The target is a bacterial transposase, with this sequence: MDFEIISDITNIEIIAIGTGIRNRERLQKQYGKGKWRKLKGIAQVQLPNGIVRLAEVHWYEAHGIGKKEFKLKLPFLD

The binder is a nanobody, numbered sequentially along its chain, and starts as: QWQLVESGGGLVQAGGSLRLSCTASGFTISSVVMGWYRQTAGNEREWVAMITVGGRTRYADSVEGRFTISRDNAKNTVYLQMNSLKPEDTAVYYCAAVEVNFARGTTETYWGQGTPVTVSS

Predicted starting complex, target first:
């Protein structure tokens, strides 16, 4: 589902680190070497029809590289 | 009680410009996501533009490069500057405010009454 994160992300939790990430080698090849983590949080998202919903989102992150590959997790929280 | 009042709509020739205003009361516009939508008879409201709490702006593809959303926090007012207007921009334009209650897990959108815009060829 297409979406855009339009708020700060809150309630941030680490859900996997290092070897716990199945895609670790791909992330390092594609974005760079680093201490990769998989995280989740809560944000407002805008859907293609312009509607704003509250949702849990997941992403990967490494210090010095930033946040990559945001994914919207259903169901919406609102 | 939250209220939004749009103004600035009217009749304009194609290629012309209009600036819409939306003055809010009952809340501070910088604390919520603000947006503009438009609607023609028999159709769903179409998103046009938004400005986030942090001030980031986003636009629908059909208006990007021609329309600009902005806000004046001192006047508690959101604007839509519409340039290079086309007949297909003809619609009733609505200001919207999106309230999120994180504790309840709810999202509520508040609407103005709308301001009509007609773009003649």
């Amino acid at each position: 589902m297409d979406f855009e994160i339009i708020s700060d992300i809150t309630n941030i939790e680490i859900i996997a680190i290092g070897t716990g990430i199945r895609n670790r080698e791909r992330l390092q090849k594609q974005y760079g070497k680093g201490k990769w983590r998989k995280l989740k949080g809560i944000a407002q998202v805008q859907l293609p029809n312009g509607i704003v919903r509250l949702a849990e989102v997941h992403w990967y992150e490494a210090h010095g590289i930033g946040k990559k590959e945001f994914k919207l997790k259903l169901p919406f929280l609102d | 009680q939250w209220q939004l009042v749009e103004s600035g709509g009217g009749l304009v020739q194609a290629g012309g410009s209009l600036r819409l205003s939306c003055t809010a009361s009952g809340f501070t516009i910088s604390s919520v996501v603000m947006g503009w939508y438009r609607q023609t008879a028999g159709n769903e409201r179409e998103w046009v533009a938004m400005i986030t709490v942090g001030g980031r702006t986003r636009y629908a593809d059909s208006v990007e490069g021609r329309f600009t959303i902005s806000r004046d926090n001192a006047k508690n007012t959101v604007y839509l500057q519409m340039n290079s207007l086309k007949p297909e921009d003809t619609a009733v334009y609505y200001c919207a405010a999106v309230e999120v209650n994180f504790a309840r897990g709810t999202t509520e959108t508040y609407w103005g009454q709308g301001t009509p815009v007609t773009v003649s060829s």

The site spans target strands bearing Ile42, Gln44, Gln46, Gly50, Val52 and Leu54, and loops bearing Glu4, Ile5, Ile6 and Asp78. It thus mixes hydrophobic side chains with amides and acids. All structures and outcomes here are computed from a structural model, so they are plausible predictions that no measurement has verified.

The starting sequence is our first working design. Its Arg58, in CDR2, lies against target Glu4 and hydrogen-bonds to target Gln46. Can you tell whether R58Y gives the target a stronger partner? No, it gives a far weaker predicted partner, with no reliable binding pose. Tyrosine can hydrogen-bond, but the nearby acid probably favors a positive charge.

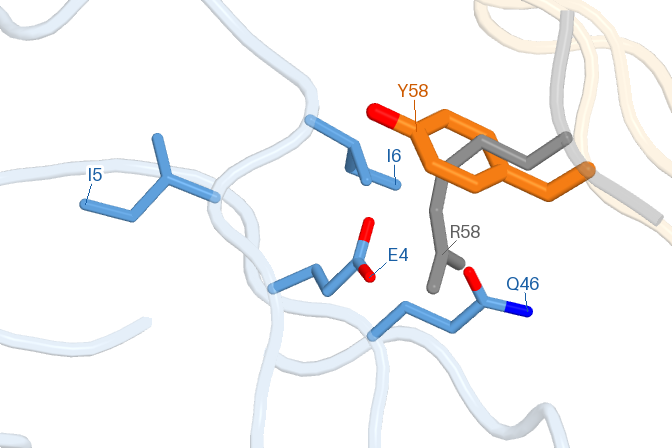
R58Y is shown with the old side chain in gray, the new one in orange, and target Glu4, Ile5, Ile6 and Gln46 in blue. Throughout, dashed lines are the polar contacts of just the one model drawn; the description keeps to bonds found in a majority of the models.

Binder Met50, also in CDR2, rests against target Ile6 and Gln46. Does M50S strengthen binding? No, predicted binding gets weaker, and the pose becomes uncertain. Small, polar serine likely leaves empty the space that methionine fills.

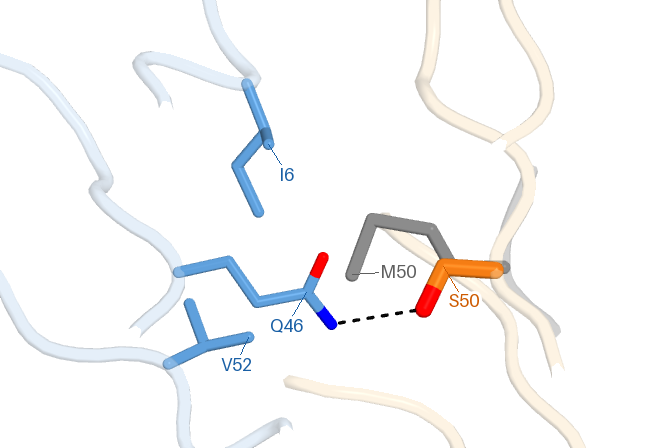
M50S is shown beside target Ile6, Gln46 and Val52.

In the binder's CDR3, Thr107 touches target Asp78 and hydrogen-bonds to it. Does T107H tighten or loosen the modelled complex? It loosens it greatly, leaving no dependable pose. A ring may not fit where threonine's compact hydroxyl meets the acid.

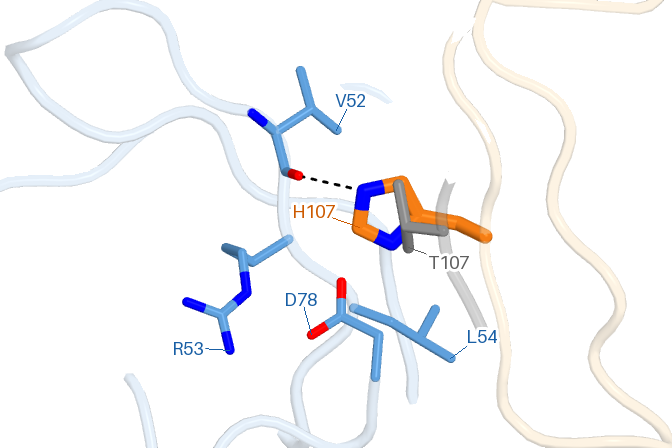
T107H appears with target Val52, Arg53, Leu54 and Asp78.

Binder Val100, in CDR3, contacts target Gln44 and Leu54. True or false: the V100Y mutant would outperform the working design? False, the two are predicted to roughly tie, so valine stays. Tyrosine keeps target Leu54 and trades Gln44 for Asp78, while binder Phe102 loses its packing against target Ile42 and Leu54. The gains and losses may cancel.

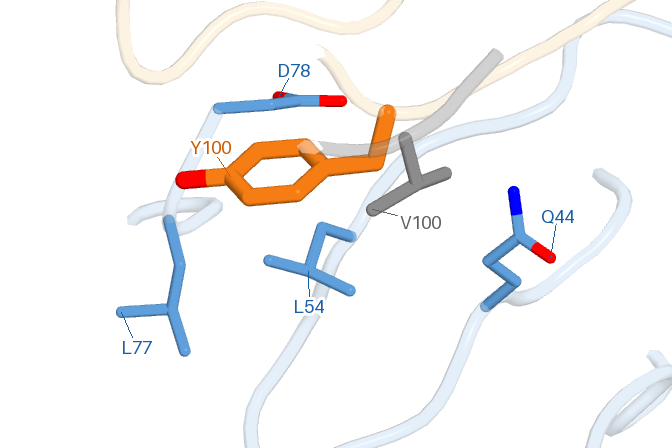
V100Y is drawn with target Gln44, Leu54, Leu77 and Asp78.

Binder Thr52, in CDR2, leans on target Ile6. Would T52E give the target a stronger partner? No, the prediction is a roughly equivalent one, and threonine stays. Glutamate still touches Ile6, perhaps through the carbon portion of its side chain.

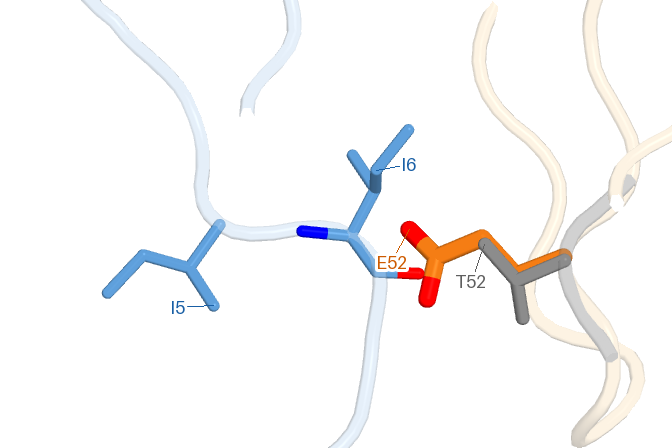
T52E is shown near target Ile5 and Ile6.

T52G/R58A trims two binder side chains, one touching target Ile6 and the other target Glu4 and Gln46. Does the pair strengthen binding? No, computed binding gets far weaker, and the binder cannot be placed with confidence. Lost packing and polar contacts are likely causes, though this mutant cannot apportion the blame.

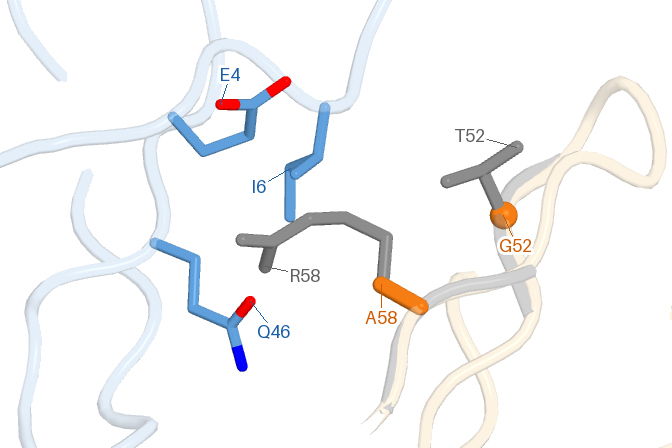
T52G/R58A is laid onto the earlier design's pose, with target Glu4, Ile6 and Gln46.

Return to binder Met50, against target Ile6 and Gln46. In the model, does M50H tighten or loosen the complex? It loosens it severely, and no clear pose emerges. Since serine also loses, this spot seems to prefer a flexible, hydrophobic chain to a polar one, small or large.

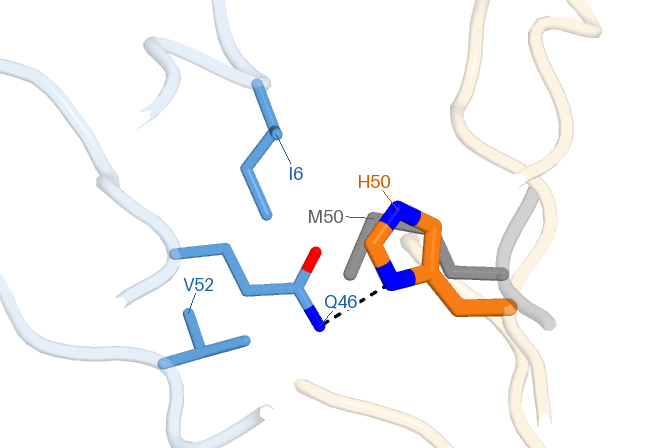
M50H appears beside target Ile6, Gln46 and Val52.

Binder Arg56, in CDR2, forms a salt bridge with target Glu4 and a hydrogen bond to the backbone of target Ile5, while binder Arg58 meets Glu4 and Gln46. True or false: R56K/R58F would outperform the working design? False, it is expected to bind far worse, with an unsettled pose. Lysine keeps a charge, but losing both guanidinium groups may undo the hydrogen bonding. The pair does not reveal lysine's own effect.

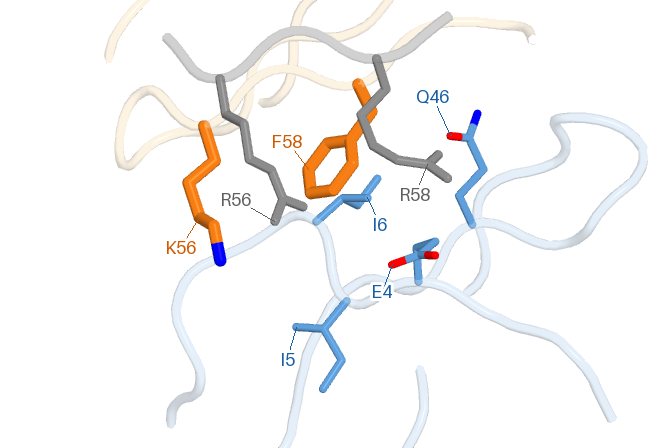
R56K/R58F is drawn with target Glu4, Ile5, Ile6 and Gln46.

Binder Thr107 offers a hydroxyl to target Asp78, and tyrosine has a hydroxyl too. Does T107Y make a stronger partner? No, it makes a much weaker one in the model, without a trustworthy pose. Tyrosine holds its hydroxyl much farther out and, like histidine, may be too bulky.

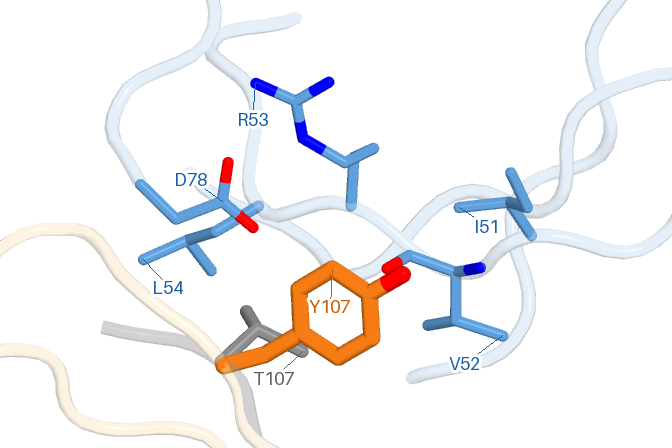
T107Y is laid onto the earlier design's pose, with target Ile51, Val52, Arg53, Leu54 and Asp78.

Glutamine offers an amide where binder Arg58 meets target Glu4 and Gln46. Does R58Q strengthen binding? No, predicted binding falls sharply, and the placement is doubtful. Hydrogen-bonding ability apparently does not suffice without arginine's reach and charge.

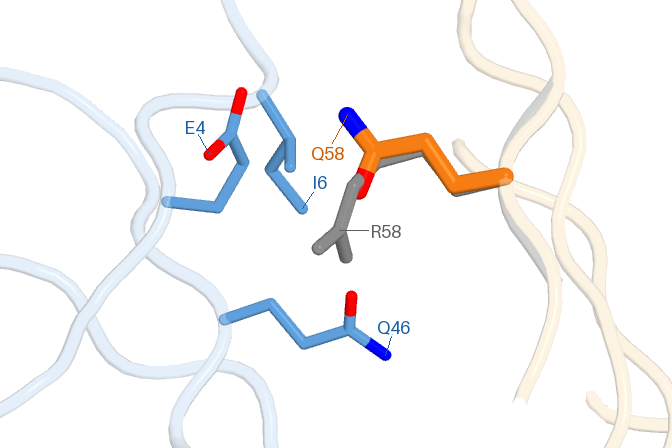
R58Q is overlaid on the earlier design's pose, near target Glu4, Ile6 and Qln46's position, Gln46.

Now take R58F alone, replacing the same binder arginine beside target Glu4 and Gln46. Does the computed complex tighten or loosen? It loosens greatly, with no convincing pose. Phenylalanine supplies neither charge nor a hydrogen-bonding group, and this substitution could by itself account for the R56K/R58F result.

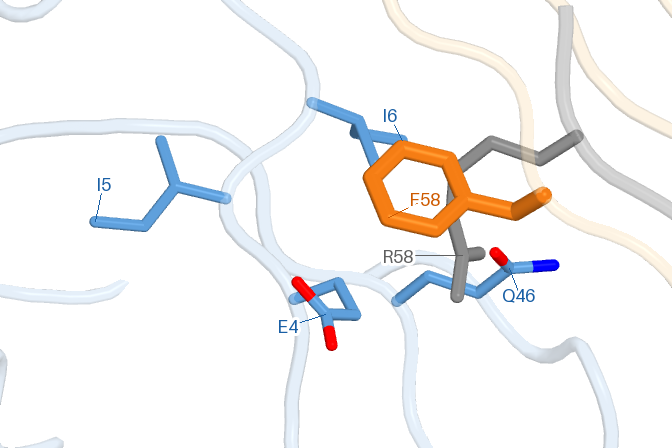
R58F appears with target Glu4, Ile5, Ile6 and Gln46.

R58S puts a small polar residue where the binder's arginine reaches target Glu4 and Gln46. True or false: this mutant would outperform the working design? False, it is predicted to fall far behind, and its pose is unreliable. Small, amide and aromatic replacements all lose, suggesting a need for arginine's combined length, charge and hydrogen bonding.

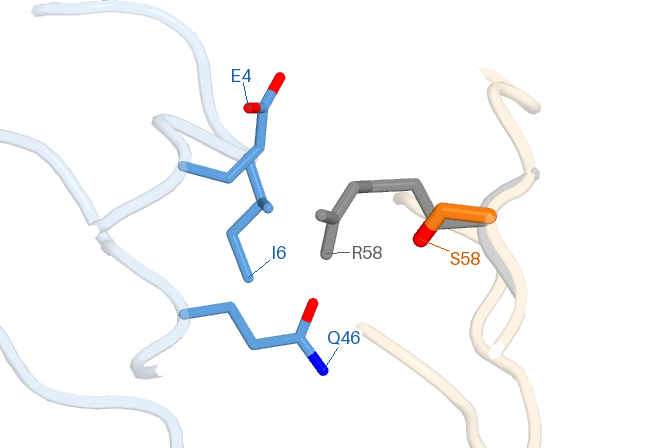
R58S is laid onto the earlier design's pose, with target Glu4, Ile6 and Gln46.

Binder Val100 touches target Gln44 and Leu54, and binder Thr107 bonds to target Asp78. Can you judge whether V100M/T107E gives a stronger partner? No, the modelled partner is far weaker and has no settled pose. Glutamate may repel Asp78, although neither substitution is tested alone.

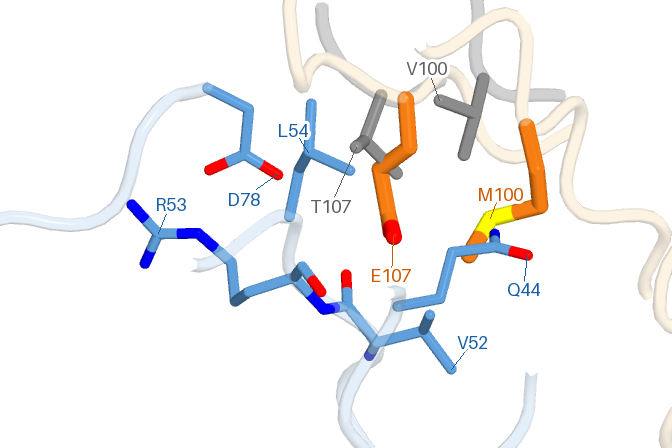
V100M/T107E is overlaid on the earlier design's pose, with target Gln44, Val52, Arg53, Leu54 and Asp78.

Consider binder Thr52 again, against target Ile6. Does T52L strengthen binding? Yes, it strengthens predicted binding, and this mutant becomes the working design. Leucine packs against Ile6, while binder Val33 and Met50 cease to do so. A fully hydrophobic side chain probably matches isoleucine better than threonine or glutamate does.

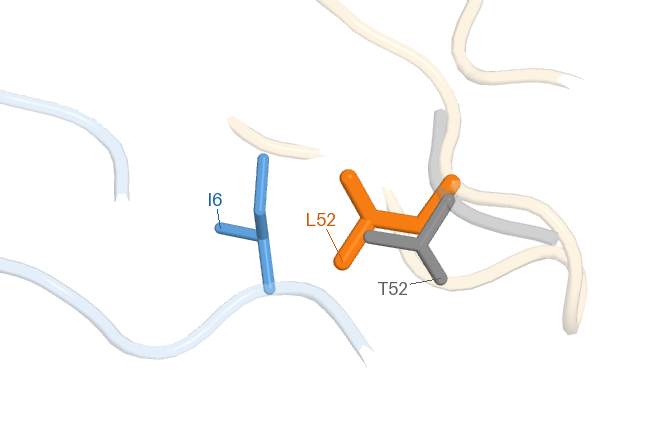
T52L is shown beside target Ile6.

Binder Val33, in CDR1, now only grazes target Ile6 and Gln44. Does V33L tighten or loosen the modelled complex? It loosens it greatly, so valine stays. No reliable pose shows why, but the larger leucine may crowd its neighbors.

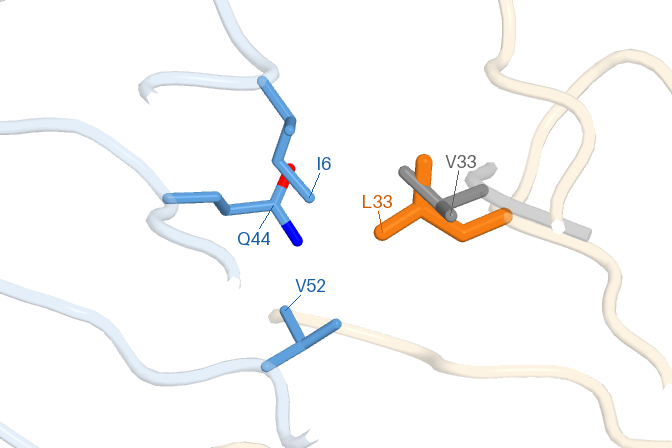
V33L appears with target Ile6, Gln44 and Val52.

Binder Leu52 rests on target Ile6. True or false: L52I would outperform the working design? False, the two come out about level in the prediction, and leucine stays. Isoleucine also contacts Ile6, and binder Met50 regains its packing there. Hydrophobic character seems to matter more than the branching pattern.

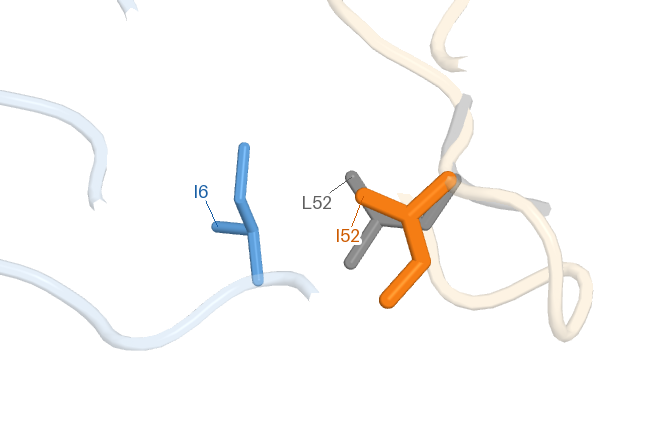
L52I is drawn next to target Ile6.

Binder Gly105, in CDR3, makes only glancing contact with target Leu54, Leu77 and Asp78. Would G105R give the target a stronger partner? Yes, a stronger one is predicted, and G105R joins T52L in the working design. Arginine lies against both target leucines, so the gain plausibly comes from its long chain covering surface that glycine cannot reach.

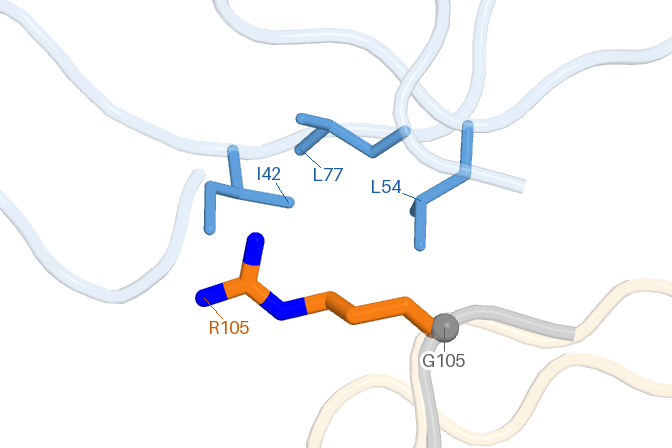
G105R is shown with target Ile42, Leu54 and Leu77.

Binder Leu52 touches target Ile6, while binder Phe102, in CDR3, sits against target Ile42, Ala43 and Leu54. Does L52V/F102Y strengthen binding? Yes, computed binding strengthens, and both substitutions are kept. Valine still meets Ile6. Tyrosine retains Ile42 and Leu54, gives up Ala43 and adds a hydrogen bond to target Gln44, while binder Arg105 loses its packing against Leu54. The new bond may help, but neither substitution can be credited separately.

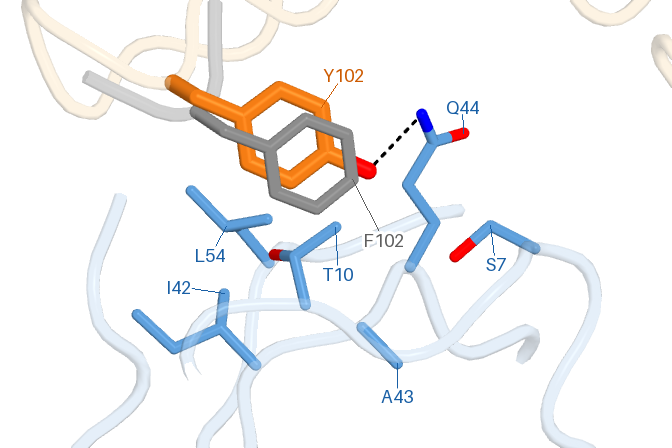
F102Y is drawn with target Ser7, Thr10, Ile42, Ala43, Gln44 and Leu54.

The best design of the series therefore carries T52V/F102Y/G105R relative to the start. It is predicted to bind far better than the starting design, with a confidently modelled interface, and its sequence is: QWQLVESGGGLVQAGGSLRLSCTASGFTISSVVMGWYRQTAGNEREWVAMIVVGGRTRYADSVEGRFTISRDNAKNTVYLQMNSLKPEDTAVYYCAAVEVNYARRTTETYWGQGTPVTVSS

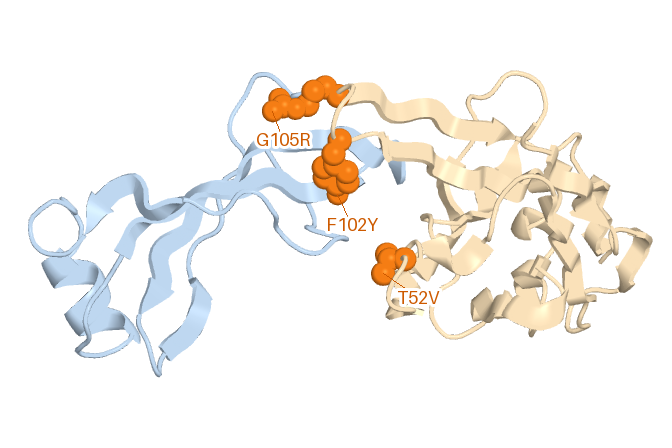
The whole final complex shows the target in pale blue and the binder in pale orange, with side chains that differ from the start as orange spheres.

What does this target want from a binder? The predictions favor arginines at binder positions 56 and 58. In the best design both form salt bridges with target Glu4, and they hydrogen-bond to the target's Ile5 backbone and Gln46, respectively. The evidence is firmest for Arg58, since Arg56 is never changed alone. Around target Ile6, the predictions favor binder Met50 and an aliphatic residue at binder position 52. The unvaried framework residues Tyr37 and Trp47 meet target Gly50, with Trp47 also covering target Gln46.

In CDR3, the favored binder sets Val98 against target Val52 and Val100 against target Gln44 and Leu54. It places an aromatic ring at 102 over target Ile42 and Leu54, with tyrosine also bonding to Gln44. It has a long arginine at 105 against target Leu77, and a compact threonine at 107 for target Asp78. The predictions argue against neutral replacements for binder Arg58, polar replacements for Met50, rings and possibly acids at 107, and enlarging Val33 to leucine.